# Design review: a minibinder against a bacterial XRE family transcriptional regulator

Target sequence: MAKCHISNTIRVLRFNHHEMTQQQLADLVGVTRQTIVAIENGKYSPSLELAFKISRVFNLGVEDIFSYTEEQEK

Starting binder sequence: PSYPELRRRARRLLVELLRRQGGDPRVRRVIRMVDEAGSDEFRMAAAHAAFLHYLDWYKAKHGPPPRELERLIDEILDLFMAMLDILAQ

Predicted complex (target, then binder):
């Protein structure tokens, strides 16, 4: 359990949402583009508040966008 | 490039950012965190998060950075992500 991975579908959702850019999403939720980039690449986990803000942009629930996956070498 | 080389490059660019930001203590803290992290994945991830928090603070306070500053910021981000990729192996 050394690594806990939360995946997300933000890149696909942005594309399907009129090809929204990372900058546009960042502006909508009050963070930098760099923060969105880090989240999409799995290098930074958003706060719960930020996760809800992102979900609200796409009119989805948090679990519709973010998934917890136990990635273990079995 | 090797992990120590990536870390040295990131530090160098953070020092340049520090200079351009007038010695801002938030940037100095990120540099200290990079130095203290060595090759510890969790500590380097914390340094990366602190850098992102600084950027979010900067945007809230000053608006978007000028293009030249943003290029420097993006180079630093690329180095953090490369370091974390290596450390996660």
């Amino acid at each position: 359990m050394a690594k806990c991975h939360i995946s997300n579908t933000i890149r696909v959702l942005r594309f399907n949402h009129h090809e929204m850019t990372q900058q546009q999403l960042a502006d909508l939720v009050g963070v930098t583009r760099q923060t969105i980039v880090a989240i999409e690449n799995g290098k930074y986990s958003p706060s719960l508040e930020l996760a809800f803000k992102i979900s609200r942009v796409f009119n989805l629930g948090v679990e519709d966008i973010f998934s917890y996956t136990e990635e273990q070498e079995k | 490039p090797s992990y120590p080389e990536l870390r040295r490059r990131a530090r160098r660019l953070l020092v340049e950012l520090l200079r351009r930001q007038g010695g801002d203590p938030r940037v100095r803290r990120v540099i200290r965190m990079v130095d203290e992290a060595g090759s510890d994945e969790f500590r380097m991830a914390a340094a990366h998060a602190a850098f992102l928090h600084y950027l979010d603070w900067y945007k809230a306070k000053h608006g978007p950075p000028p293009r030249e500053l943003e290029r420097l910021i993006d180079e630093i981000l690329d180095l953090f992500m490369a370091m974390l990729d290596i450390l996660a192996q």

Every structure described here, and every gain, loss or tie in binding, was computed rather than measured.

## Around target K43 and the target's N-terminus

The H48W replacement did essentially nothing to predicted binding relative to the starting design, which remained the baseline. On binder helix 3, H48 had rested against target K43. The larger tryptophan reached target A38 and hydrogen-bonded to the K43 backbone, but binder L52 lost target A38, and binder M81 lost target V37 and N41. The gains and losses may have cancelled.

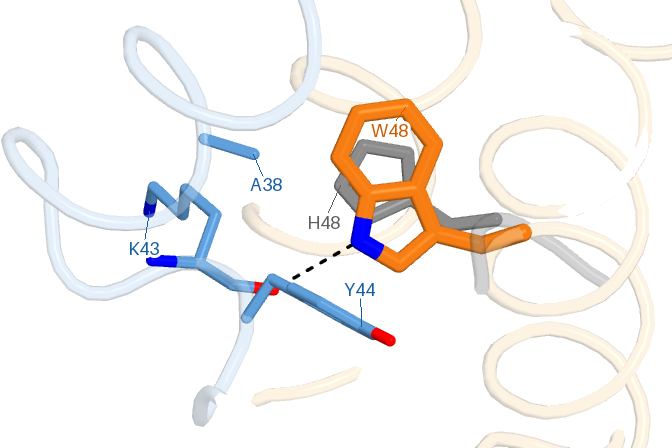
H48W, with the old side chain in gray, the new one in orange, and target A38, K43 and Y44 in blue. Only one of the repeated predictions is pictured each time, with dashes for its possible hydrogen bonds; the text follows the consensus of the predictions, so the two can differ.

The next design carried Q89D and was predicted to bind about as strongly as the baseline. Neither glutamine nor aspartate made lasting contact with the target from the binder's C-terminal tail, so the added charge probably had no partner. It was not kept.

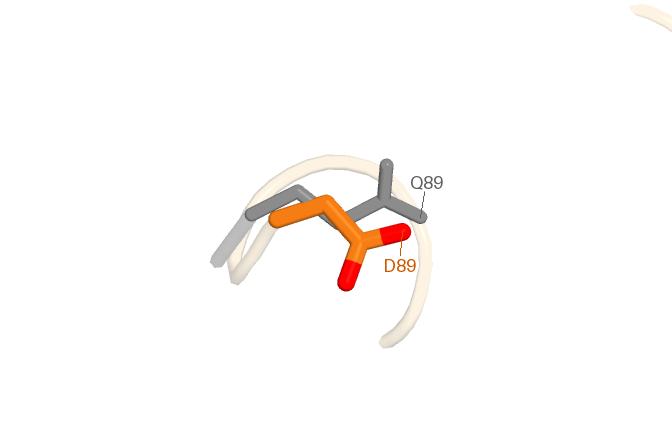
Q89D, with no target residue near enough to be drawn.

With E41Y included, the binder was expected to outbind the baseline. The glutamate on helix 3 had only grazed target K3, whereas tyrosine packed against it. An aromatic ring offers a broad surface to the aliphatic stretch of a lysine, which may explain the gain. E41Y was carried forward.

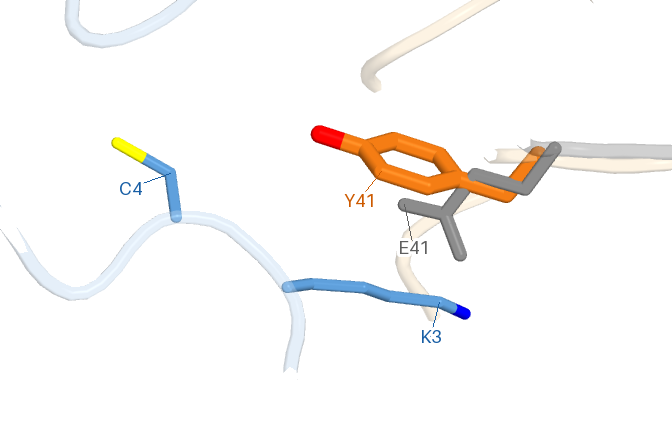
E41Y beside target K3 and C4.

## The central patch, from target Q34 to Y44

When L52D/D74N/A88L went in, the baseline was by far the better predicted binder. The variant had no reliable placement on the target, leaving its contacts unknown. On helix 3, L52 had nestled among target Q34, A38 and Y44. On helix 4, D74 had formed a salt bridge with target R33 and a hydrogen bond with Q34, while A88 had only brushed target K3. Burying a charge at 52 and removing one at 74 were both plausible costs, but neither was isolated.

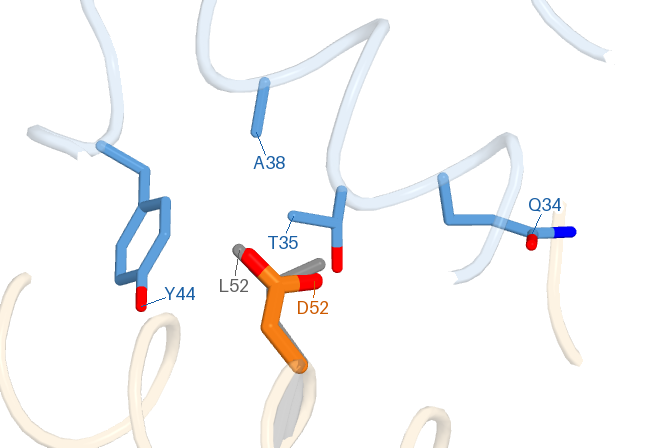
L52D laid onto the earlier design's pose, with target Q34, T35, A38 and Y44.

What D85P did to predicted binding was reduce it sharply. The salt bridge from D85 on helix 4 to target K43 disappeared, as did the packing of binder L84 on K43, L52 on A38 and M81 on V37. Proline has neither a charge nor a backbone amide hydrogen, so it may have distorted the helix as well as removing the ion pair.

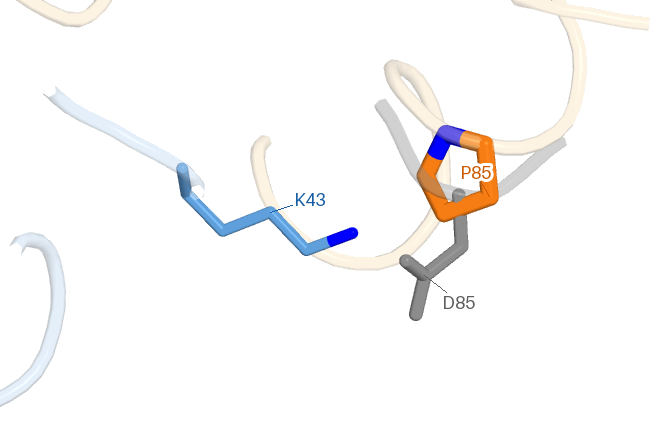
D85P beside target K43.

On evaluation, L55Y/L77F was modelled as binding more weakly than the baseline. Both leucines, on helices 3 and 4 respectively, had lain against target Q34. The aromatic rings kept that contact, Y55 added target T32, and binder L52 gained T35. However, binder K59 lost its salt bridge to target D27 and its hydrogen bond to the V31 backbone, and binder E70 lost its salt bridge to R33. The extra bulk seems to have displaced useful polar interactions.

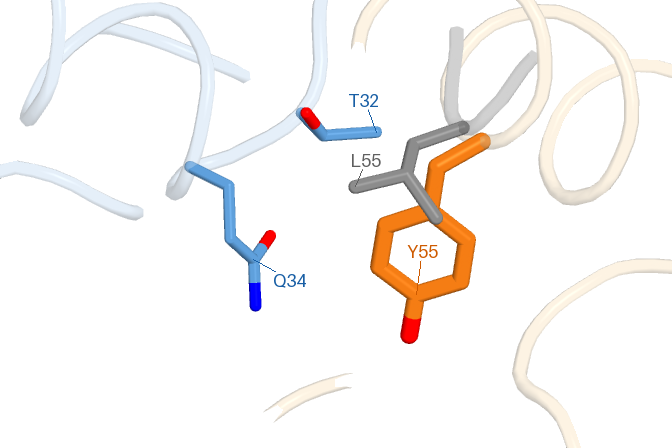
L55Y with target T32 and Q34.

With L52V/D85N in place, the binder was expected to fall far short of the baseline. No dependable complex emerged. Valine is shorter than leucine and may not have spanned target Q34, A38 and Y44, while asparagine could not preserve the salt bridge to target K43. Either replacement could have been responsible.

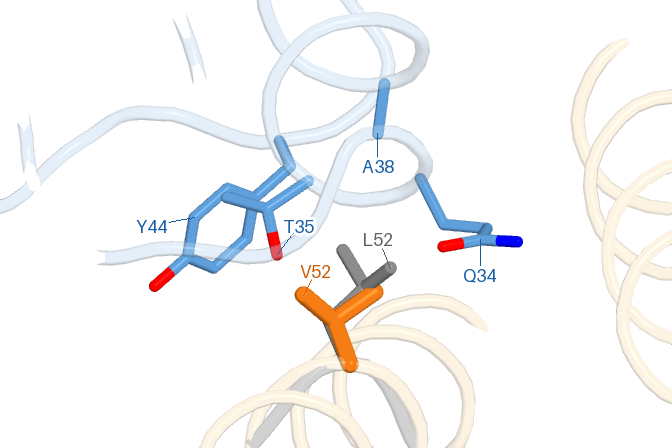
L52V superimposed on the earlier design's pose, with target Q34, T35, A38 and Y44.

Once H48N/L55V was introduced, the baseline was much the stronger binder in the prediction. The variant's binding position was uncertain. Both helix 3 side chains became smaller, which may have thinned the packing that H48 had supplied to target K43 and L55 to target Q34.

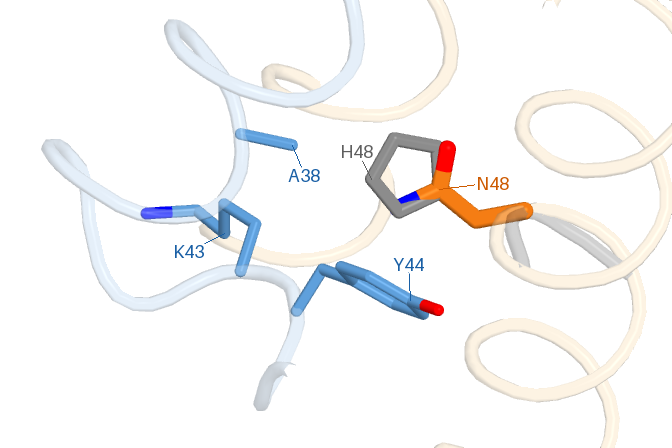
H48N overlaid on the earlier design's pose, with target A38, K43 and Y44.

## The rim at target A2 and K3

The effect of Y41F, on a baseline still carrying only E41Y, was a large drop in predicted binding. Tyrosine had leaned on target K3, but phenylalanine held no steady contact, and binder L84 also lost target K43. The rings differ only by a hydroxyl, which suggests that this group helped seat the side chain. No hydrogen bond from it was seen, however, and the contacts do not fully explain the size of the drop.

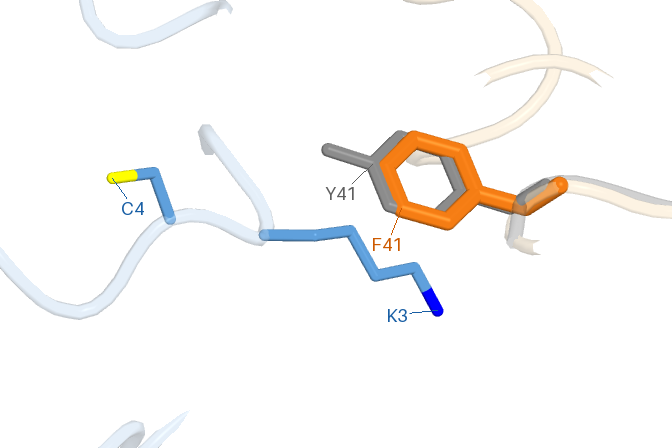
Y41F beside target K3 and C4.

The F42Y/L52G design was computed to bind far more weakly than the baseline, and it could not be placed with confidence. F42 on helix 3 had packed against target K3, and tyrosine added only a hydroxyl. Glycine removed the whole side chain facing target Q34, A38 and Y44, and it also tends to destabilize helices. That made L52G the likelier cause, although Y41F had just shown that a hydroxyl could matter nearby.

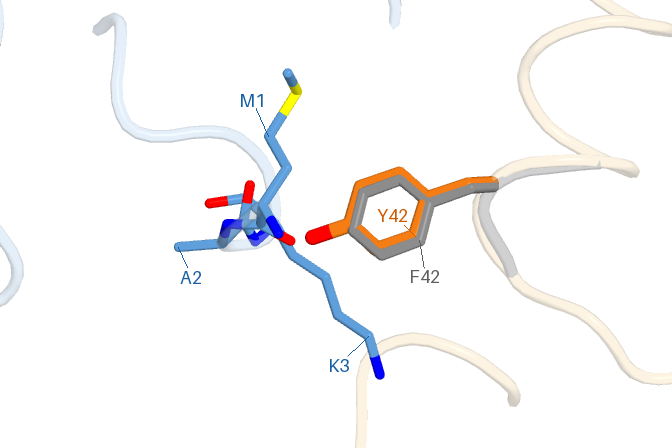
F42Y laid onto the earlier design's pose, with target M1, A2 and K3.

Carrying F42Q/A88D, the binder was expected to track the baseline closely. Q42 exchanged the ring's packing on target K3 for a hydrogen bond to the target A2 backbone. At the end of helix 4, where alanine had scarcely reached K3, D88 packed against it and formed a salt bridge. These polar contacts may simply have compensated for the lost ring, and the pair was not retained.

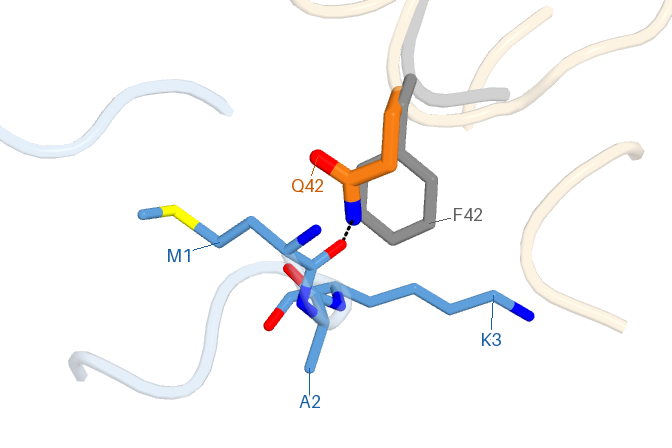
F42Q with target M1, A2 and K3.

## Along the target surface from D27 to A38

When H53Q/L77H/D78G went ahead, the baseline was outperformed as a predicted binder. H77 on helix 4 kept the leucine's packing on target Q34, added V37 and hydrogen-bonded to the Q34 backbone. On helix 3, Q53 gave up the histidine's hydrogen bond to target Y44, while position 78 on helix 4 had no stable contact before or after. Binder L52 shifted from target A38 to T35, binder H48 loosened from K43, and binder M81 lost V37. Histidine's ability to both pack and hydrogen-bond was a plausible source of the gain, but it was not tested alone. All three replacements joined E41Y in the baseline.

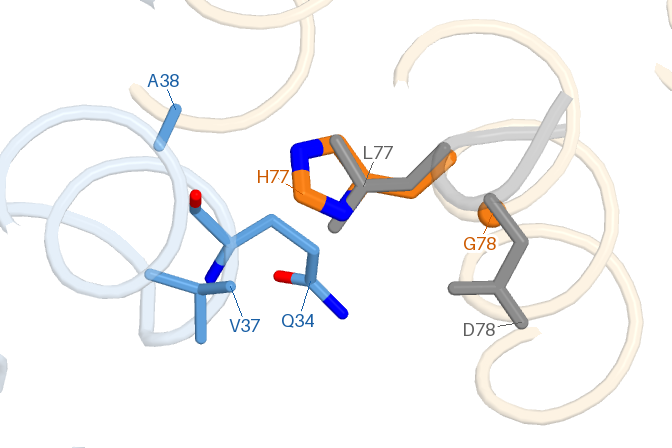
L77H and D78G with target Q34, V37 and A38.

What L55H did to predicted binding was weaken it greatly, leaving no trustworthy bound arrangement. In this baseline, L55 on helix 3 had covered target T32 and Q34. The flat, polar histidine presumably could not reproduce that aliphatic packing, even though the same exchange had been accommodated at position 77.

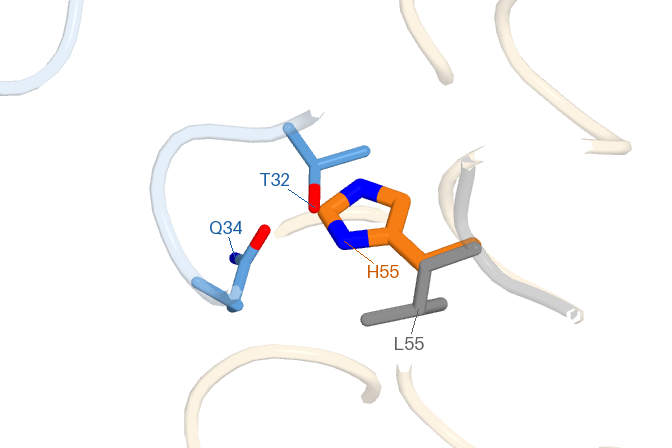
L55H superimposed on the earlier design's pose, with target T32 and Q34.

Evaluated next, H48W/L52Q/K59W was predicted to bind much more weakly than the baseline, with no well-defined complex. H48W alone had been neutral in the starting design, so suspicion fell on the other helix 3 replacements. Glutamine put a polar amide where L52 had met target Q34, T35 and Y44. Tryptophan removed the charge of K59, which had paired with target D27, hydrogen-bonded to the V31 backbone and rested on T32.

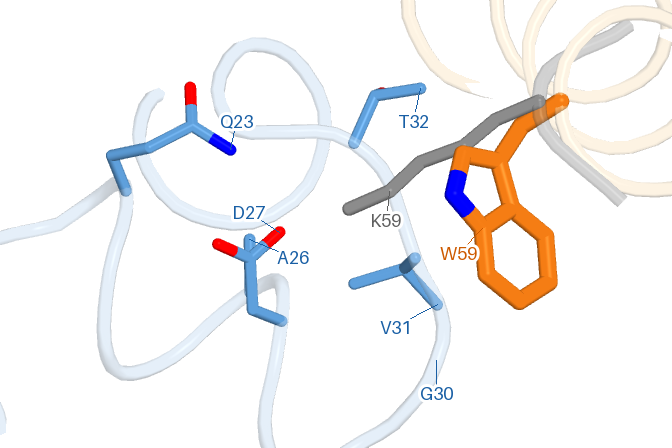
K59W overlaid on the earlier design's pose, with target Q23, A26, D27, G30, V31 and T32.

With Y41K/K59Y included, the binder was expected to underperform the baseline by a wide margin. Y41 had by now only skimmed target A2, K3 and C4, and lysine found no regular partner there, perhaps being repelled by K3. Y59 still lay against target T32 but lost the D27 salt bridge and the V31 backbone hydrogen bond. This again suggested a role for the amine of K59, although the two effects could not be separated.

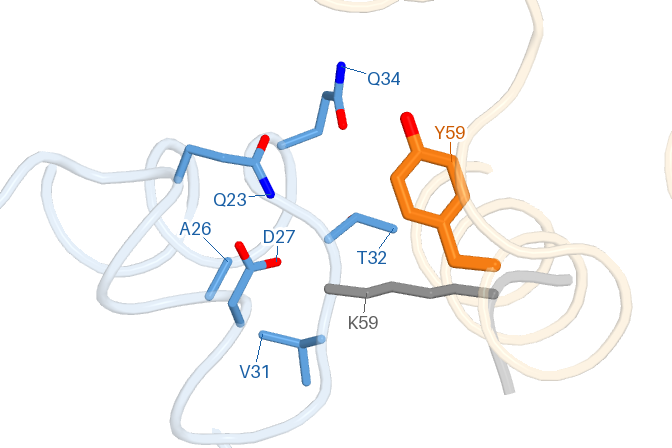
K59Y with target Q23, A26, D27, V31, T32 and Q34.

Once H48F/Y58R was introduced, the baseline was surpassed in predicted binding. H48 had been only marginally in touch with target A38 and K43, and phenylalanine packed against both. Position 58, also on helix 3, had no persistent target contact as either residue. Binder L52 lost target T35, and binder M81 lost A38. A nonpolar ring plausibly suited the alanine methyl and the lysine's carbon chain, though an indirect contribution from R58 could not be excluded. Both replacements were kept.

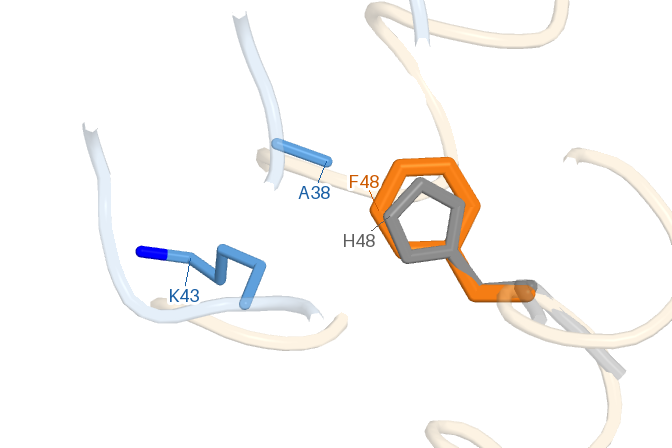
H48F with target A38 and K43.

## The interface as a whole

The best design overall was E41Y/H48F/H53Q/Y58R/L77H/D78G, which was predicted to bind far better than the starting design.

Final binder sequence: PSYPELRRRARRLLVELLRRQGGDPRVRRVIRMVDEAGSDYFRMAAAFAAFLQYLDWRKAKHGPPPRELERLIDEIHGLFMAMLDILAQ

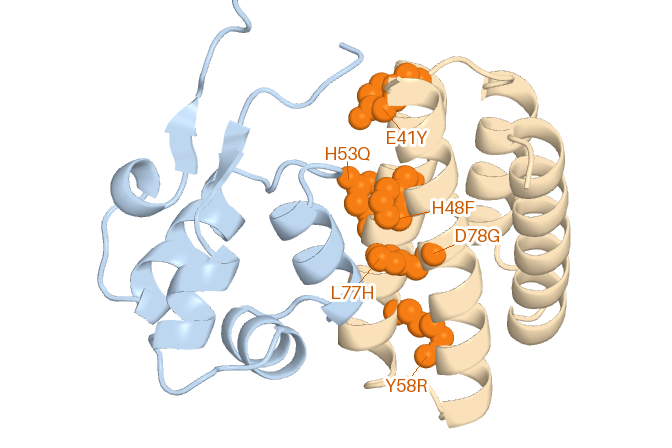
The final complex, with the target in pale blue, the binder in pale orange, and side chains that differ from the start as orange spheres.

The predictions favored a nonpolar center on binder helices 3 and 4. L52, L55 and I73 gathered around target Q34, A49 and L52 met Y44, and M81 and L84 lay against K43. Leucine was the best-supported choice at 52 and 55: every design that changed either fared worse, although only L55H was tested alone.

Around that center, they favored complementary charges, with binder K59 facing target D27, E70 and D74 facing R33, and D85 facing K43. Binder D56 hydrogen-bonded to target T32 and T35, but like A49, E70, I73, M81 and L84 it was never varied. Tyrosine at 41, by the target's N-terminus, was the only predicted gain traced to a single replacement. Phenylalanine at 48 and a hydrogen-bonding histidine at 77 were favored as parts of combinations.

The predictions argued against proline at 85, histidine at 55 and phenylalanine at 41, and less directly against small or polar residues at 52 and aromatics at 59. Added contacts did not by themselves ensure a gain, and the favored designs improved local packing while keeping the central leucines and surrounding salt bridges intact.